# Designing a minibinder against a Bacillota C_GCAxxG_C_C family protein

How can one small protein satisfy a surface that is both oily and charged? Our site, on a C_GCAxxG_C_C family protein from Bacillota, is mostly helical and sets leucines and isoleucines near aspartates, lysines and an arginine. A binder must cover the nonpolar groups while compensating any polar group that it strips of water. All structures and binding effects here are computed, and none is measured.

The target sequence: MNLQEWIDHFYLEEHYNCSETIIRAANQYYHLDIDEESMKMLSGFGSGMYTGLTCGALIGCTAVLSKLLIQTKAHDQLDTFRPIIQTCVHNFKEELHDTECRNIRKTWYDPKLHCVHTVQAAGKALEKTINELHNT

The starting 93-residue minibinder: QPPPKNAADVRALQRPRNFAFLSRQFRENFASGERLVALLEEAGRVAPPAEFDAFLAELMRYLQGIKDSGRAPTSGDADELARMIRAFLRRVQ

In silico complex, binder last:
């Protein structure tokens, strides 16, 4: 299954929220070996932390990048890690034109499918960010 | 190049970026910078990839510590970096 098929599975079939969907889909697609207890840490970021703030799907993307790239802690690797996170936020904004859940929902929320477009777009931004690591 | 489909392939894409950053820092900050780069290149040739990634992060931590202290890098830092790389080479060979 590709990343988009995993996203559809966890969001539409298993009814995970946006942040949970991203971490679970990437865990399967990239073979991250993240355990269930660790993935539960993402549950609180749904619906922009349930206040319409930062999109949970974007937070999920940054959690995936952290799992992939950090050896011990972000401060040890700031000069190479921080630009990658900034690129991820940029690619996300190219897809959705905002980072706040309340603003994104104005354009992309569907009464039947909820935020599936947002989560799919976040997955695309994540893959693009990872693929752009070729471009040194 | 095909898109990466596992964590090891993603980390392999980042490794040259971390190496390039450290190489630039060595050249910019130390008279012995080219010697440090040559030692680090040898470490990259012989070490298992995961061990090398962890070691690159260790070197980046050392440099970050200098920045955090607000002091300028010294020839003593170059000596310590060389010692760290040579010790790593002994461990992985």

The binder meets the target mainly through its helices 1 and 3. Each step makes one mutation in the running best, which is initially the starting design.

## 1. Gln64Arg

Binder Gln64, in helix 3, rests against target His75. Judged against the running best, Gln64Arg confers improved predicted binding and is carried forward.

Arginine keeps the His75 contact, reaches target Leu78 and forms a salt bridge with Asp79, while binder Met60 gains contact with target Gln77. The added reach and charge pairing probably outweigh repulsion from the target's nearby Arg82.

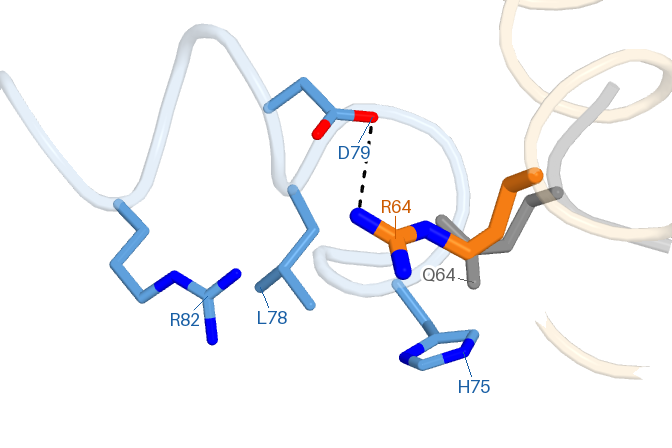
Gln64Arg beside target His75, Leu78, Asp79 and Arg82, with the old side chain gray, the new one orange and target residues blue. In every panel, a dashed line is a polar contact in that particular model; some don't hold up in repeat predictions, and the text doesn't count them.

## 2. Arg64Thr

Binder Arg64 now touches target His75 and Leu78 and pairs with Asp79. Taken alone, the Arg64Thr variant is predicted to bind far less tightly, so arginine stays.

Threonine retains only His75, and binder Met60 loses target Gln77. Both results at this position suggest a need for length and positive charge.

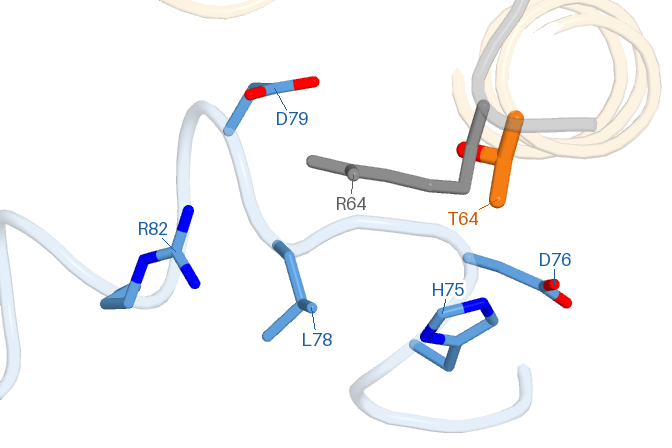
Arg64Thr with target His75, Asp76, Leu78, Asp79 and Arg82.

## 3. Asp9Glu

Binder Asp9, in helix 1, has no lasting contact with the target. Asp9Glu is computed to stabilize the complex and joins the running best.

Glutamate makes no lasting contact either, so the interface does not explain the gain. One possibility is that glutamate, generally a better helix former than aspartate, steadies helix 1.

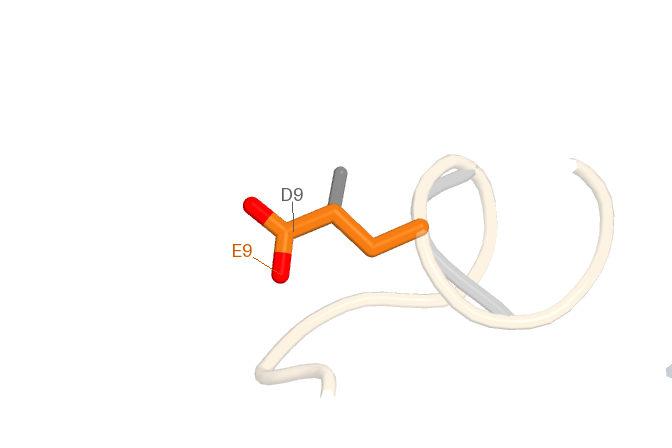
Asp9Glu, with no target residue close enough to draw.

## 4. Phe30Tyr

Binder Phe30 lies in a loop and does not steadily engage the target. Against the running best, Phe30Tyr confers essentially no change in predicted binding and is not kept.

The added hydroxyl finds no steady partner on the target, consistent with a position outside the interface.

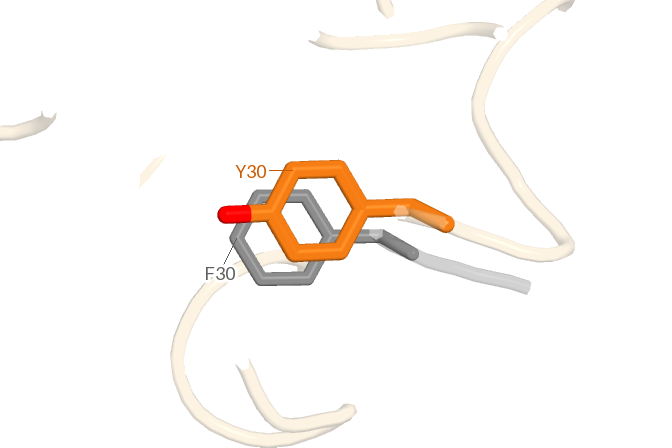
Phe30Tyr, with no target residue within drawing range.

## 5. Gln14Lys

Binder Gln14, in helix 1, lies against target Leu69. The Gln14Lys variant is expected to bind far less tightly than the running best and is dropped.

Its placement on the target is too uncertain to read contacts from. A longer, charged side chain may be hard to accommodate beside the nonpolar leucine.

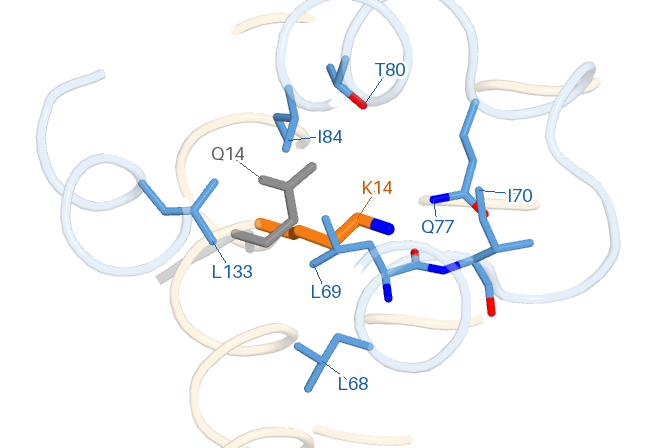
Gln14Lys laid onto the earlier design's pose, with target Leu68, Leu69, Ile70, Gln77, Thr80, Ile84 and Leu133.

## 6. Arg11Lys

Binder Arg11, in helix 1, hydrogen-bonds to the backbone of target Lys67 and Leu68 and leans on Leu68, despite the like charge of Lys67. Arg11Lys destabilizes the modelled complex, so arginine remains.

Lysine loses the hydrogen bonds and only grazes Leu68. Since the charge is unchanged, what matters is probably arginine's guanidinium group, which can donate to neighboring backbone carbonyls at once.

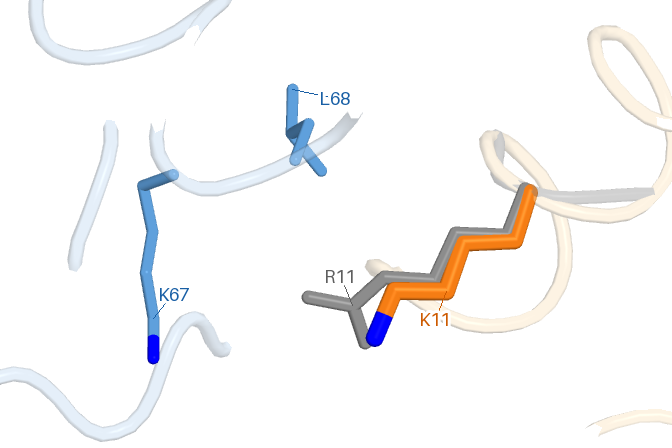
Arg11Lys with target Lys67 and Leu68.

## 7. Pro4Gln

Binder Pro4, in the loop before helix 1, brushes target Tyr29, Tyr30, Ile130 and Asn131. Judged against the running best, Pro4Gln confers greatly diminished predicted binding and is set aside.

Glutamine holds no steady contact. Such light contacts hardly account for so large a loss, and proline's rigidity may also help to position this end of the binder.

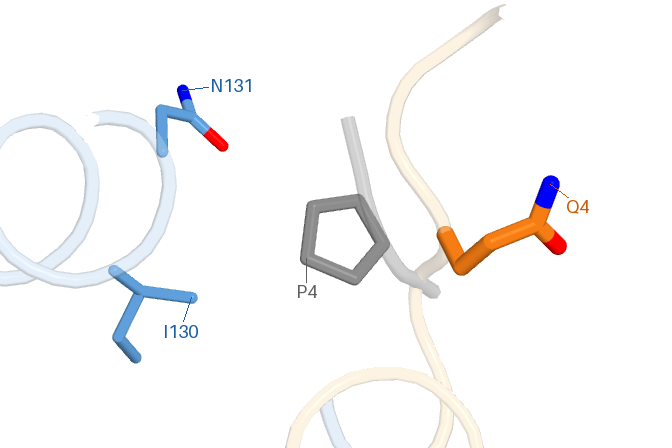
Pro4Gln with target Ile130 and Asn131.

## 8. Ala57Tyr

Binder Ala57, in helix 3, sits against target Gln71 and Gln77. The Ala57Tyr variant is predicted to bind far less tightly than the running best, which keeps alanine.

No reliable binding arrangement emerges. Where a methyl group already touches the target, an aromatic ring probably has too little room.

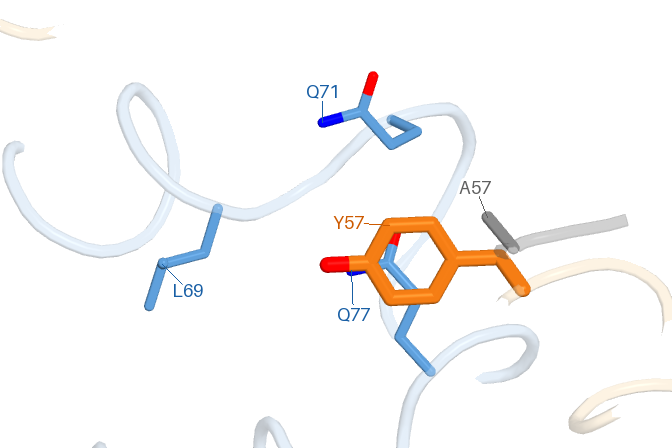
Ala57Tyr with target Leu69, Gln71 and Gln77.

## 9. Met60Phe

Binder Met60, in helix 3, contacts target Gln77 and Thr80. Met60Phe strongly destabilizes the computed complex and is not adopted.

Phenylalanine keeps Thr80 but loses Gln77, which also slips away from binder Ala57. Flexible methionine can presumably follow a contour that a rigid ring cannot.

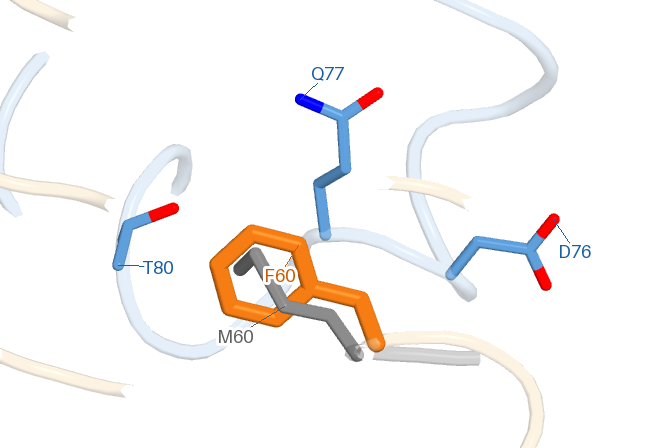
Met60Phe with target Asp76, Gln77 and Thr80.

## 10. Ala57Val

We return to binder Ala57 and its partners, target Gln71 and Gln77. Relative to the running best, Ala57Val confers diminished predicted binding, and alanine stays.

Valine touches both glutamines, and binder Arg61 is no longer near the like charge of target Lys73, so the contacts do not explain the loss. Together with the larger penalty for tyrosine, it suggests tight space; valine is also a poorer helix former.

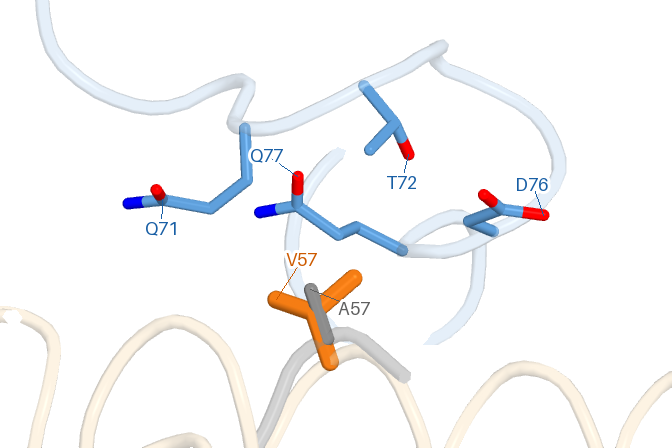
Ala57Val with target Gln71, Thr72, Asp76 and Gln77.

## 11. Phe21Leu

Binder Phe21, in helix 1, covers target Asp79 and Thr80. Taken alone, the Phe21Leu variant is expected to bind far less tightly and is discarded.

Leucine touches the same residues, but binder Met60 loses target Thr80, and binder Lys67 loses its salt bridge to target Asp79. The larger ring may therefore support the way helix 3 meets the target.

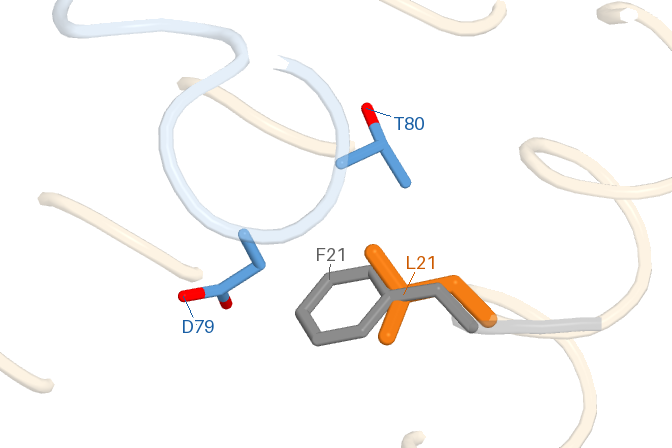
Phe21Leu with target Asp79 and Thr80.

## 12. Arg11Trp

Binder Arg11 still bonds to the backbone of target Lys67 and Leu68. Arg11Trp greatly destabilizes the predicted complex, leaving the running best as it is.

Tryptophan spreads across target Leu68, Leu69 and Gln71 and bonds to the Leu68 backbone, but not to that of Lys67. As with lysine, the likely cost is losing arginine's hydrogen-bond pattern, which broader packing does not repay.

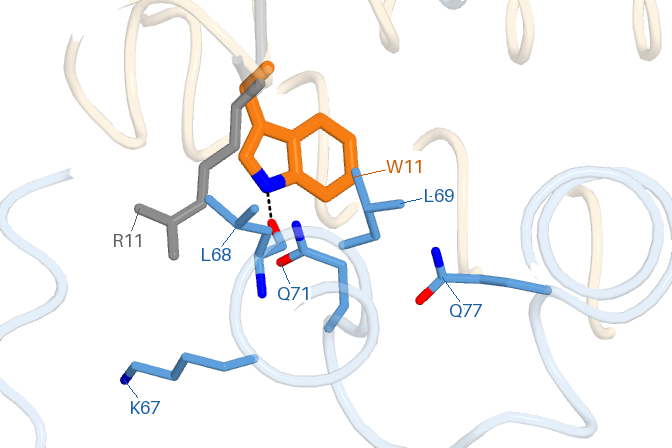
Arg11Trp with target Lys67, Leu68, Leu69, Gln71 and Gln77.

## 13. Gln14Asn

Binder Gln14 again offers its contact with target Leu69. Judged against the running best, Gln14Asn confers greatly improved predicted binding and is carried forward.

Asparagine, one methylene shorter, still touches Leu69. The new contacts belong to binder Arg17, a helical turn away, which now lies against target Thr80 and Ile84 and bonds to the Thr80 backbone. A shorter neighbor may give Arg17 room to settle, a reading that also fits the lysine result at position 14.

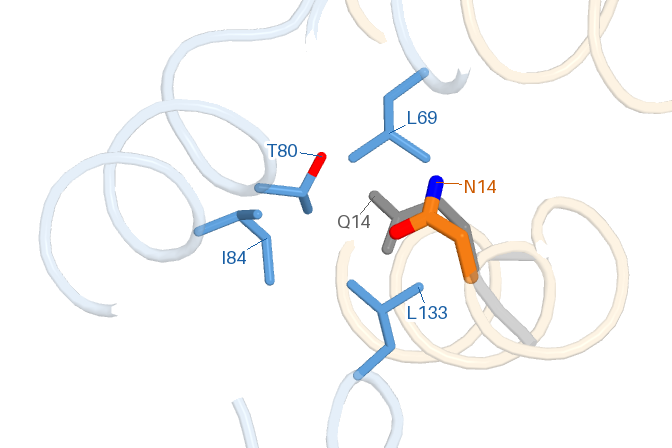
Gln14Asn with target Leu69, Thr80, Ile84 and Leu133.

## 14. Arg17Lys

Binder Arg17 contacts target Thr80, Ile84, Leu133 and Thr136, and hydrogen-bonds to the backbone of all but Ile84. The Arg17Lys variant is predicted to bind less tightly than the running best and is not retained.

Lysine preserves much of this and adds a hydrogen bond to Thr136. However, it loses the Thr80 backbone bond, and neither it nor binder Leu13 packs against target Leu133. Its small amino group probably cannot span the site as guanidinium does.

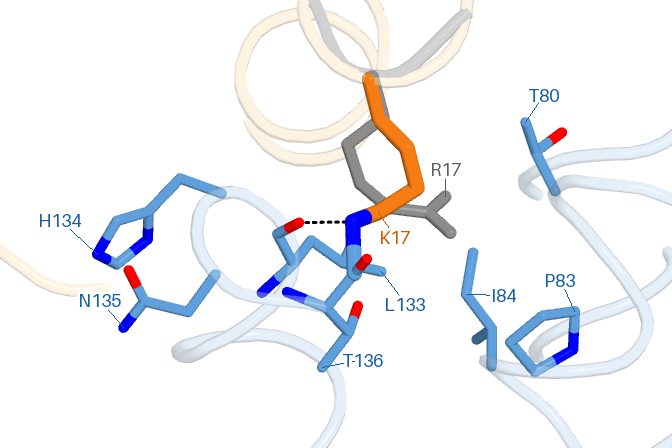
Arg17Lys with target Thr80, Pro83, Ile84, Leu133, His134, Asn135 and Thr136.

## 15. Arg17Glu

Binder Arg17 still links the backbones of target Thr80, Leu133 and Thr136. Arg17Glu is computed to destabilize the complex severely, so arginine is retained.

The variant cannot be placed with confidence. Glutamate's carboxylate cannot donate hydrogen bonds to backbone carbonyls, which may be why it fares much worse than lysine.

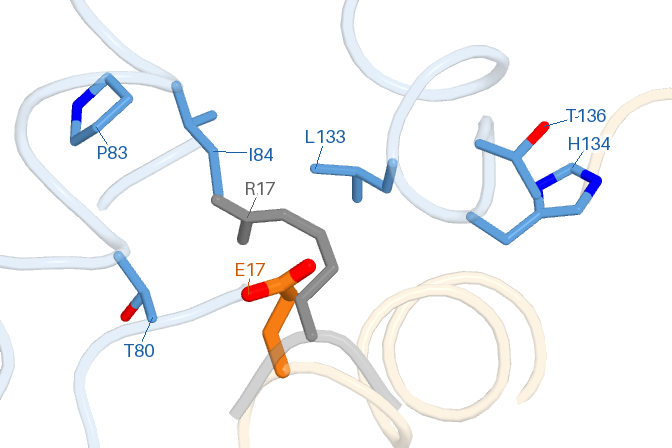
Arg17Glu with target Thr80, Pro83, Ile84, Leu133, His134 and Thr136.

## 16. Ala54Arg

Binder Ala54, in helix 3, only just reaches target Gln71. Against the running best, Ala54Arg confers no appreciable change in predicted binding and is left out.

Arginine makes fuller contact with Gln71, but the gain may be offset by the cost of restraining a long, flexible side chain.

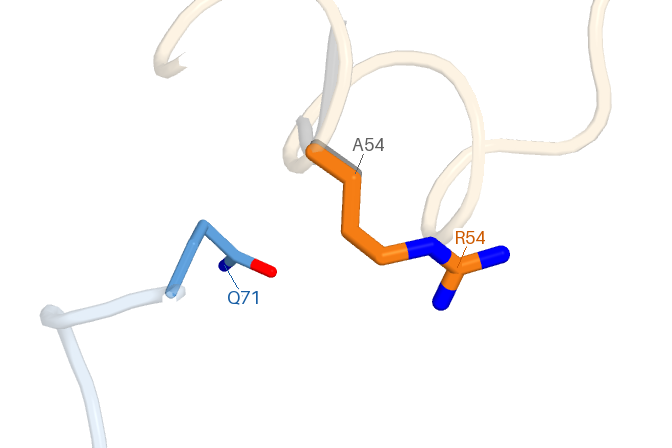
Ala54Arg with target Gln71.

## 17. Asp53Asn

Binder Asp53, also in helix 3, lightly touches target Gln71. The Asp53Asn variant may well bind less tightly than the running best, according to the prediction, so aspartate stays.

Asparagine makes the same faint contact, leaving the loss unexplained. The negative charge may matter through longer-range electrostatics or within the binder itself.

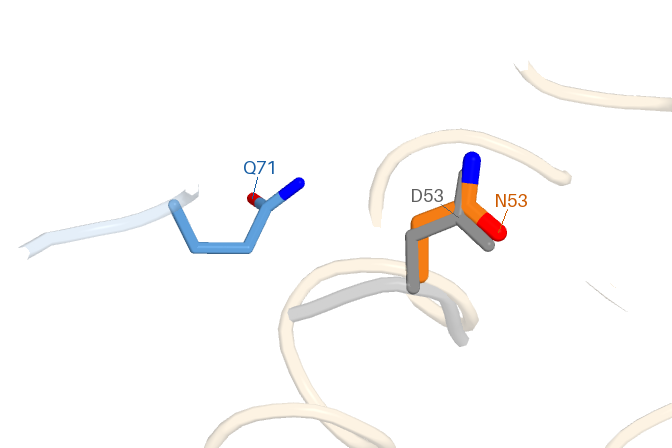
Asp53Asn with target Gln71.

## What this target wants from a binder

The overall best design carries Asp9Glu + Gln14Asn + Gln64Arg. It has a confidently modelled interface and is predicted to bind far better than the starting design.

Its sequence: QPPPKNAAEVRALNRPRNFAFLSRQFRENFASGERLVALLEEAGRVAPPAEFDAFLAELMRYLRGIKDSGRAPTSGDADELARMIRAFLRRVQ

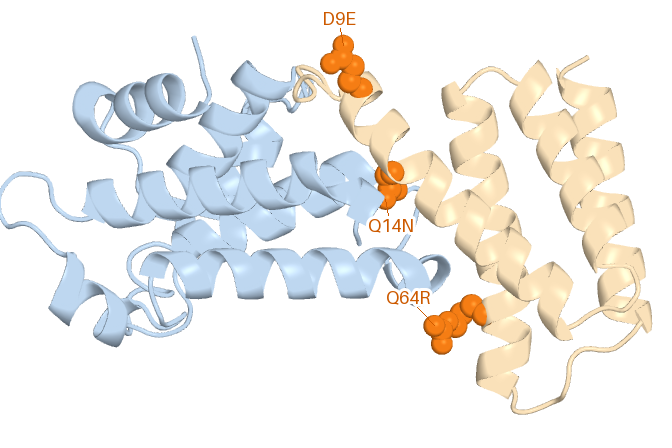
The final complex, with the target pale blue, the binder pale orange and the side chains that differ from the start as orange spheres.

On helix 1, the predictions favor arginine at binder positions 11 and 17 to hydrogen-bond to the target backbone, short neutral asparagine at 14, and phenylalanine at 21 over target Asp79 and Thr80. Binder Val10 and Leu13 supply nonpolar contacts, though neither was varied.

On helix 3, they favor small alanine at 57, flexible methionine at 60, and arginine at 64 to pair with target Asp79. Binder Arg61 and Lys67, also unvaried, form salt bridges with target Asp76 and Asp79, respectively. Binder Pro4, Glu9 and Asp53 are preferred for reasons that contacts do not fully show, while positions 30 and 54 tolerate the replacements tried.

The predictions argue against lysine as a stand-in for Arg11 or Arg17, negative charge at 17, a long charged side chain at 14, a short one at 64, and added bulk at 11, 57 or 60. They also favor looking beyond the mutated residue, since several of the largest effects come with changes in its neighbors' contacts.